# Designing a minibinder against the LexA repressor

Our target is the LexA repressor: MDNKIGLTITQKQIYDFIIAFHKEEGVYPTVREICKGRIDDQQVLKERASTTSVFKHLHHLQDRGWIERHTLPRGIKII

Our starting binder is: SPLEEDKEDTRELIVILKKIFKKNVAKIKSKKHRKILLDAHNKVISAINDLLADKKGGDKALDDKFAAAMYNFEAVIKKYAQ

This is the structural model for those sequences.
């Protein structure tokens, strides 16, 4: 994908997880759900203990125009 | 190592947050409002430092502290640094 320029492998994996989670669940994931990395009891993304690590990657995704973040509970959206 | 990568990412977040703080505090003339932003920023940094010191990881109370601090910091920026 042409839009992958400037994303790390980890950031692309998180981006793809957000898309897949929304497609399957009908809602965008919370930061904690991204940390868990699961969709329908399948481990899709590496489990992480640290919400701050995920937040850093989400900041980069937002800064580069791939997602929006709002201060709502499910405030992450794909642009 | 995955654990070392998470800690490295967290340290980078601190650098990002300091830059965000400096950019936004410069927009605020009121000493009272600058203090509110400084206090909010310090609470985020403190929450992150507590998470870094936690060798086990996954502590829900520390995660909740960070999330609350981040929401407040972002809200204070939105309210006063416009």
């Amino acid at each position: 994908m042409d839009n992958k320029i400037g994303l790390t492998i980890t950031q692309k994996q998180i981006y793809d997880f957000i898309i897949a989670f929304h497609k399957e669940e009908g809602v965008y994931p919370t930061v904690r759900e991204i940390c868990k990395g699961r969709i329908d009891d399948q481990q899709v993304l590496k489990e992480r203990a640290s919400t701050t690590s995920v937040f850093k990657h989400l900041h980069h995704l937002q800064d580069r125009g791939w997602i929006e973040r709002h201060t709502l509970p499910r405030g992450i959206k794909i642009i | 190592s995955p654990l070392e990568e998470d800690k490295e990412d967290t340290r980078e977040l601190i650098v990002i947050l300091k830059k965000i703080f400096k950019k936004n505090v410069a927009k605020i003339k009121s000493k009272k409002h600058r203090k509110i932003l400084l206090d909010a920023h310090n609470k985020v940094i403190s929450a992150i430092n507590d998470l870094l010191a936690d060798k086990k990881g996954g502590d829900k109370a520390l995660d909740d502290k960070f999330a609350a601090a981040m929401y407040n910091f972002e809200a204070v920026i939105k309210k006063y640094a416009q």

Every structure and every effect we discuss is computed rather than measured.

## Trial 1

With tyrosine in place of Glu12 and arginine in place of Tyr71, the binder is predicted to fall far short of the starting design, our incumbent. Glu12, on helix 1, forms a salt bridge with target Lys56, while Tyr71, on helix 3, rests against target Thr71. The variant has no reliable pose, and we cannot separate the two effects.

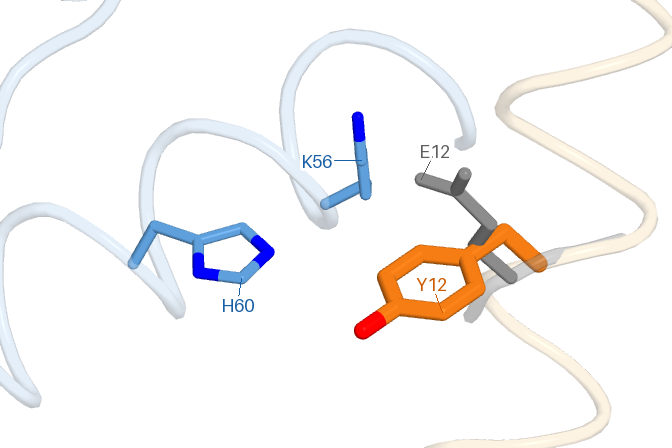
Tyrosine (orange) in place of Glu12 (gray), with target Lys56 and His60 (blue). Each close-up shows one of several predicted models, with close polar atoms joined by dashes; a bond that most other predictions lack is treated as absent in the text.

## Trial 2

Versus the incumbent, isoleucine in place of Glu12 is predicted to bind worse. The pose is again uncertain, but isoleucine cannot pair with target Lys56, so the missing negative charge is a likely cause.

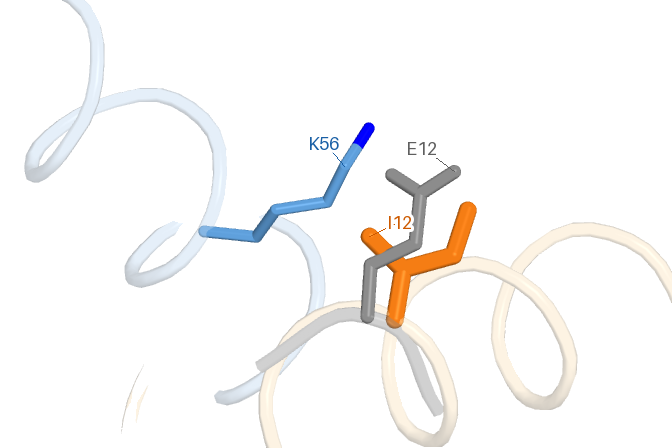
Isoleucine in place of Glu12, with target Lys56.

## Trial 3

We try glutamine in place of Leu13 and asparagine in place of Asp63; modelled binding drops. Leu13 lies against target Thr52, Phe55 and Lys56. Asp63, on helix 3, pairs with target Arg32 and hydrogen-bonds to target Thr51. No convincing pose emerges, and either the lost hydrophobic surface or the lost charge could be responsible.

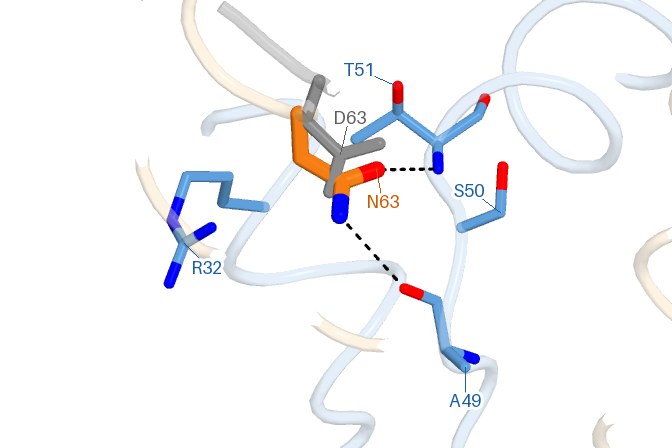
Asparagine in place of Asp63, with target Arg32, Ala49, Ser50 and Thr51.

## Trial 4

What glutamate in place of Asp63 produces is essentially unaltered predicted binding, so the incumbent stays. The longer acid gives up the salt bridge to target Arg32 but hydrogen-bonds to target Ser50 and to both the side chain and backbone of Thr51. Those bonds may compensate.

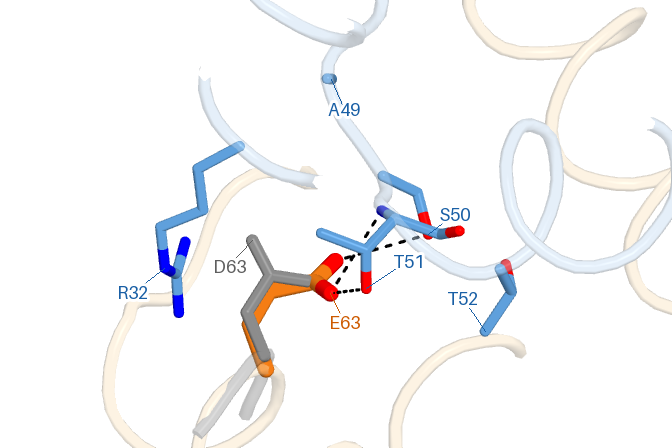
Glutamate in place of Asp63, with target Arg32, Ser50 and Thr51.

## Trial 5

Introduce leucine in place of Asp63 and you get a decline in predicted binding. We have no trustworthy pose, but leucine's side chain offers neither charge nor hydrogen bonds, which probably suits the target's Arg32 and Thr51 poorly.

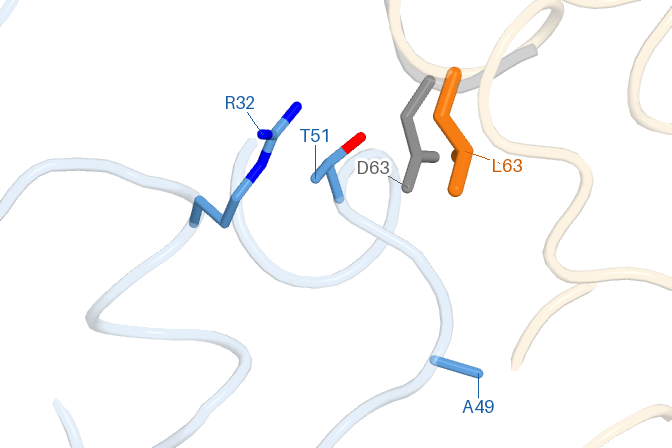
Leucine in place of Asp63, with target Arg32, Ala49 and Thr51.

## Trial 6

With tyrosine in place of Asp63 and serine in place of Glu74, the binder underperforms the incumbent in the prediction. We remove two acids, the salt-bridge partners of target Arg32 and Arg69 respectively. The pose is unresolved, and so is each substitution's share.

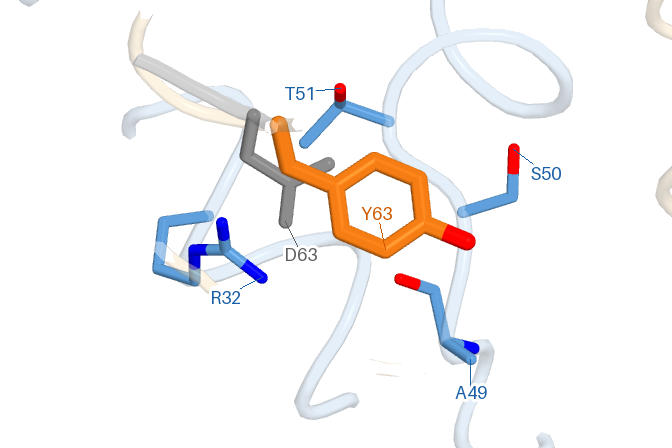
Tyrosine in place of Asp63, with target Arg32, Ser50 and Thr51.

## Trial 7

Versus the incumbent, asparagine in place of Asp6 is expected to bind better. On helix 1, the aspartate merely rests against target Ser53, whereas the amide hydrogen-bonds to target Thr52. Binder Asp63 also gains hydrogen bonds to target Ser50 and the Thr51 backbone, though binder Tyr71 leaves target Thr71. A neutral amide, able to both donate and accept, seems to suit this hydroxyl-rich patch. We carry Asn6 forward.

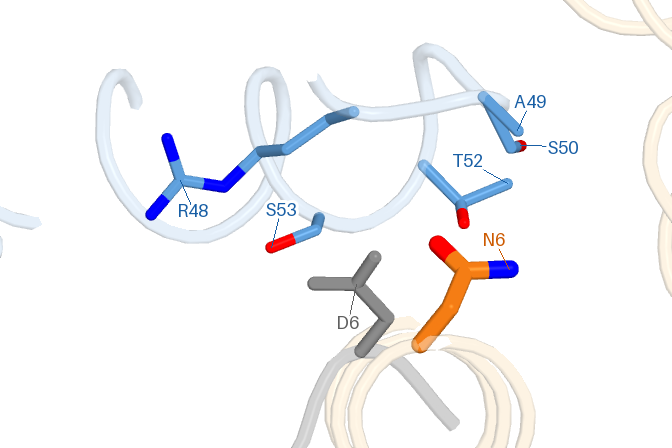
Asparagine in place of Asp6, with target Ser50, Thr52 and Ser53.

## Trial 8

We try leucine in place of Met70; modelled binding drops sharply. Both side chains reach from helix 3 to target Phe55, but binder Leu13 now loses that ring, and binder Asp63 loses target Ser50. Perhaps branched leucine fits less easily than flexible methionine, though the contacts hardly explain so large a fall.

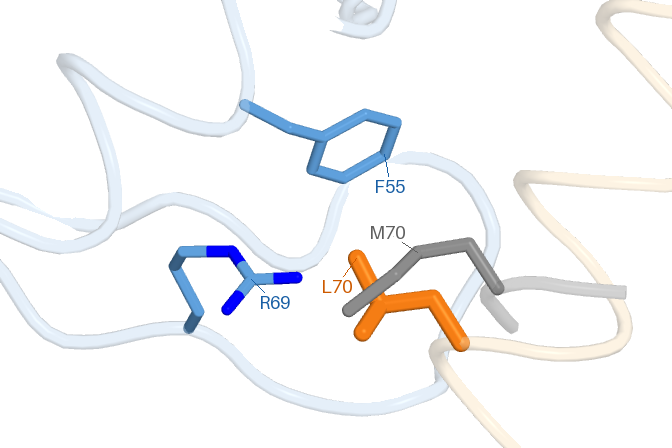
Leucine in place of Met70, with target Phe55 and Arg69.

## Trial 9

What alanine in place of Ser46 and leucine in place of Glu74 produce is about the same predicted binding, and we keep neither. Binder position 46, on helix 2, has no lasting target contact either way. Leu74 forfeits the salt bridge to target Arg69 and only grazes target Thr71, suggesting that this bridge is dispensable.

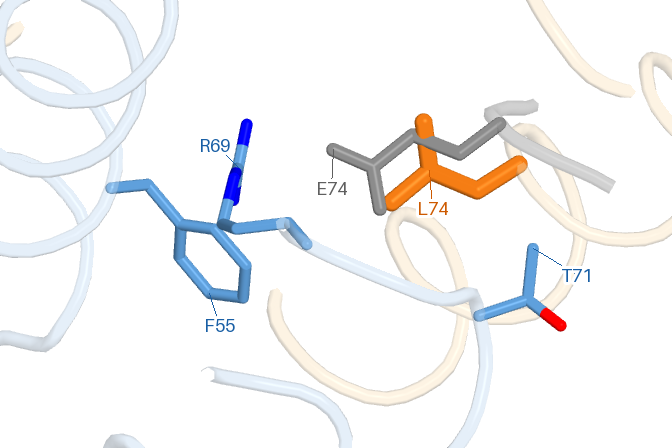
Leucine in place of Glu74, with target Phe55, Arg69 and Thr71.

## Trial 10

Introduce glutamine in place of Leu51 and predicted binding declines. The leucine, on helix 2, just brushes target Ser50 and Thr52. Glutamine hydrogen-bonds to target Ser50 and Thr51, but binder Asp63 loses its own bond to Ser50. The newcomer may be disturbing an existing network.

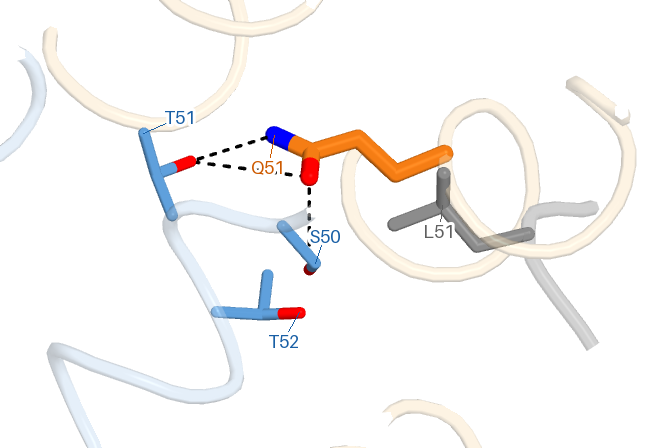
Glutamine in place of Leu51, with target Ser50, Thr51 and Thr52.

## Trial 11

With valine in place of Asp9 and leucine in place of Tyr71, the modelled binder underperforms the incumbent. Valine still touches target Ser53 and Lys56, but without aspartate's hydrogen bond to the first or salt bridge to the second. Leu71 loses tyrosine's contact with target Phe55, and binder Glu5 parts from target Lys46. Either substitution could be costly.

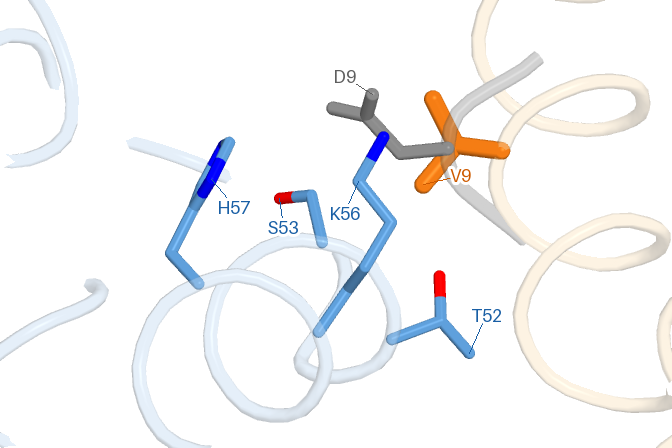
Valine in place of Asp9, with target Ser53, Lys56 and His57.

## Trial 12

Versus the incumbent, serine in place of Thr10 plus leucine in place of Glu74 is predicted to bind about equally well. Serine keeps the hydrogen bond to target Thr52 without threonine's packing, so the hydroxyl may be enough. Leu74 again sacrifices the bridge to target Arg69. The incumbent stands.

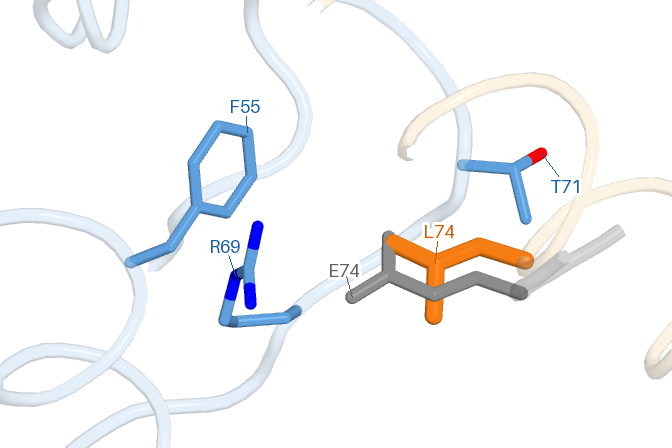
Leucine in place of Glu74, with target Phe55, Arg69 and Thr71.

## Trial 13

We try serine in place of Thr10 and arginine in place of Lys60; modelled binding rises. Ser10 again hydrogen-bonds to target Thr52. On helix 3, Arg60 shares lysine's like-charge proximity to target Arg32 but also packs against it, as flat guanidinium groups can. That may help, though neither substitution is tested alone. Both join the incumbent.

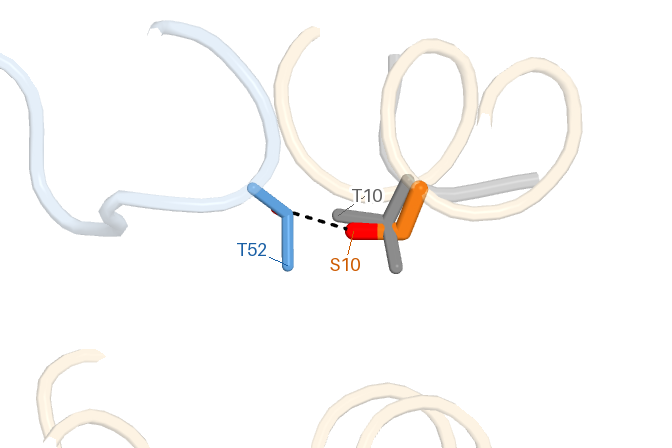
Serine in place of Thr10, with target Thr52.

## Trial 14

What phenylalanine in place of Leu13, glutamine in place of Ala67 and alanine in place of Val76 produce is tighter predicted binding. Position 13 shifts from target Thr52 and Lys56 to Phe55 and Lys56, plausibly a good home for an aromatic ring. Gln67 packs against target Thr51, which alanine scarcely reaches, while position 76 stays off the interface. Binder Asn6 and Leu51 now engage target Ser50. We carry all three substitutions forward, with the credit undivided.

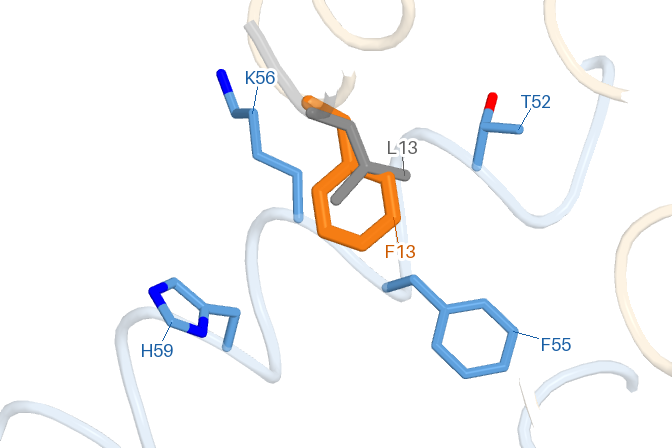
Phenylalanine in place of Leu13, with target Thr52, Phe55 and Lys56.

## Trial 15

Introduce tryptophan in place of Asn6, tyrosine in place of Phe13 and asparagine in place of Gln67, and you get a decline in predicted binding. Tyr13 keeps the same target partners, and Asn67 hydrogen-bonds to target Thr51. Trp6 covers target Ala49 and Ser50 but loses the hydrogen bond to Ser50, one possible cause among several.

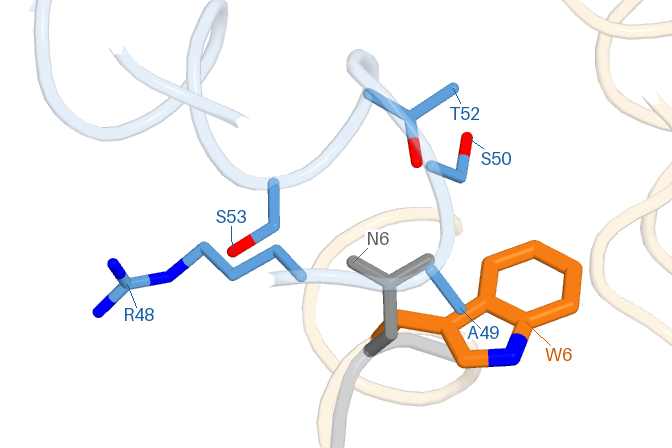
Tryptophan in place of Asn6, with target Ala49, Ser50 and Thr52.

## Trial 16

With valine in place of Asp63 and methionine in place of Phe66, the binder is predicted to trail the incumbent by a wide margin. We remove both the acid facing target Arg32 and the ring lying across target Thr51, Thr52 and Phe55. No dependable pose remains, and both losses may contribute.

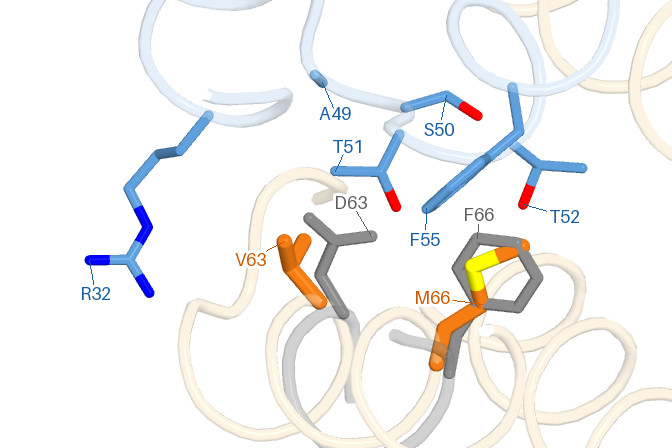
Valine in place of Asp63 and methionine in place of Phe66, with target Arg32, Thr51, Thr52 and Phe55.

## Trial 17

Versus the current incumbent, glutamine in place of Leu51 is predicted to bind worse. It trades packing on target Ser50 for a hydrogen bond to target Thr52, while binder Asn6 and Ser10 lose their bonds to those two residues. As in trial 10, glutamine seems to gain bonds at its neighbours' expense.

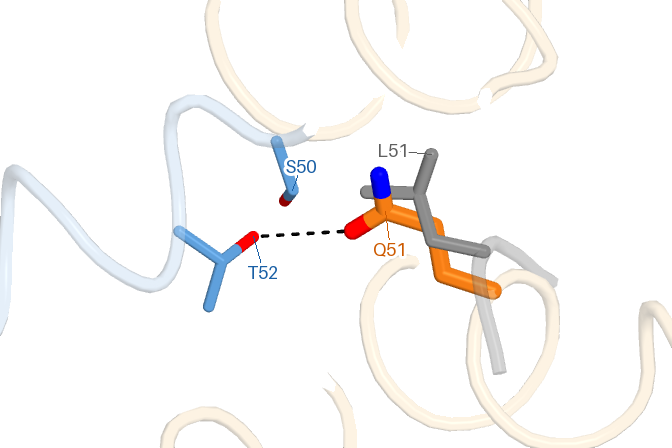
Glutamine in place of Leu51, with target Ser50 and Thr52.

## Trial 18

We try alanine in place of Phe13; modelled binding drops steeply. Alanine still touches target Phe55 but no longer reaches Lys56. Binder Ile16 and Leu17 pick up contacts with Phe55, while binder Asn6 and Leu51 lose target Ser50. We can infer that bulk here helps seat the whole interface.

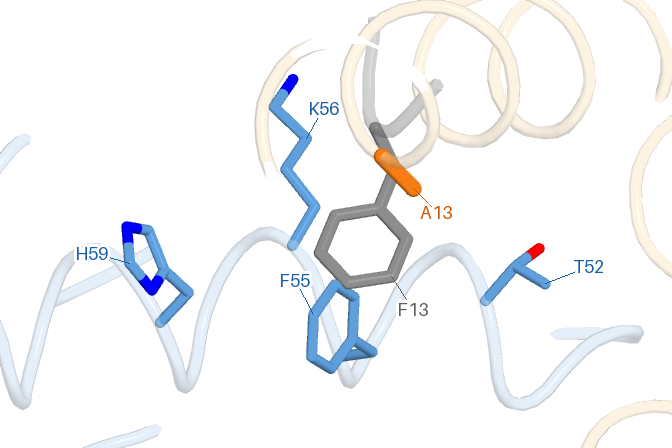
Alanine in place of Phe13, with target Phe55, Lys56 and His59.

## Trial 19

What isoleucine in place of Asn6 produces is weaker predicted binding. Isoleucine touches target Ser50 but loses asparagine's hydrogen bond to it and the contact with target Ala49. Together with trial 7, this suggests the site prefers a neutral polar group.

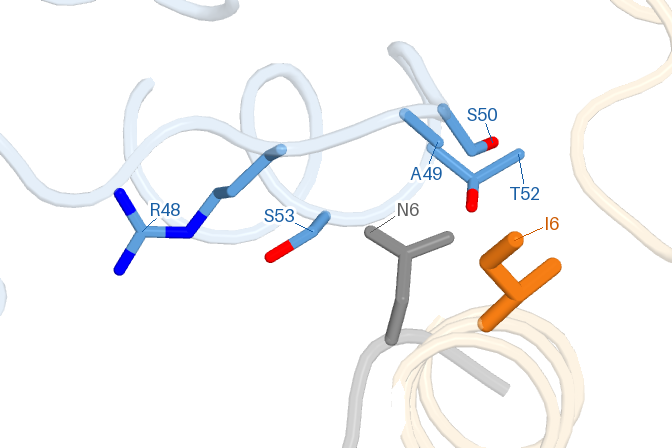
Isoleucine in place of Asn6, with target Ala49, Ser50 and Thr52.

## What this target wants

Our best design comes from trial 14 and carries Asn6, Ser10, Phe13, Arg60, Gln67 and Ala76. It is predicted to bind far better than the start, with a confidently modelled interface.

Its sequence is: SPLEENKEDSREFIVILKKIFKKNVAKIKSKKHRKILLDAHNKVISAINDLLADKKGGDRALDDKFQAAMYNFEAAIKKYAQ

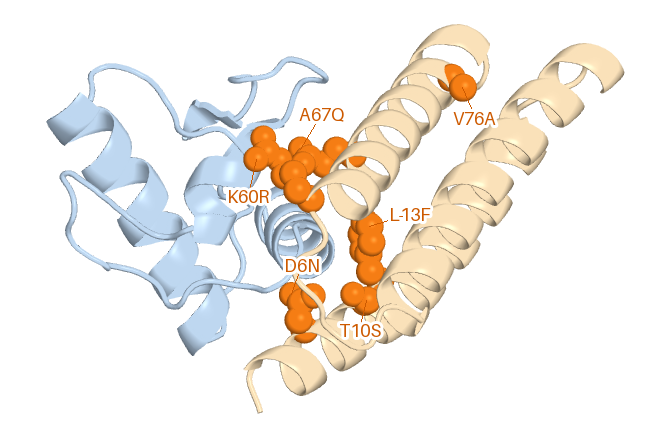
The final complex, with the target pale blue, the binder pale orange and the side chains that differ from the start as orange spheres.

The predictions favor large hydrophobic side chains around target Phe55: binder Phe13 and Met70, accompanied by Phe66 and Tyr71. They favor acids facing target Lys56, most clearly binder Glu12 and probably Asp9. Binder position 63 takes either acid beside target Arg32 and Thr51, while the salt bridge from binder Glu74 appears optional.

Along target Ser50 to Thr52, the predictions favor a neutral amide at binder position 6 and a small hydroxyl at 10, with leucine kept at 51. Binder Arg60 and Gln67 belong to favorable combinations, but their individual worth is unknown.

Finally, the predictions argue against shrinking binder position 13, putting leucine at 70, swapping the side chains at 6, 12 or 63 for hydrophobic ones, and adding a hydrogen bond at 51 that costs its neighbours theirs.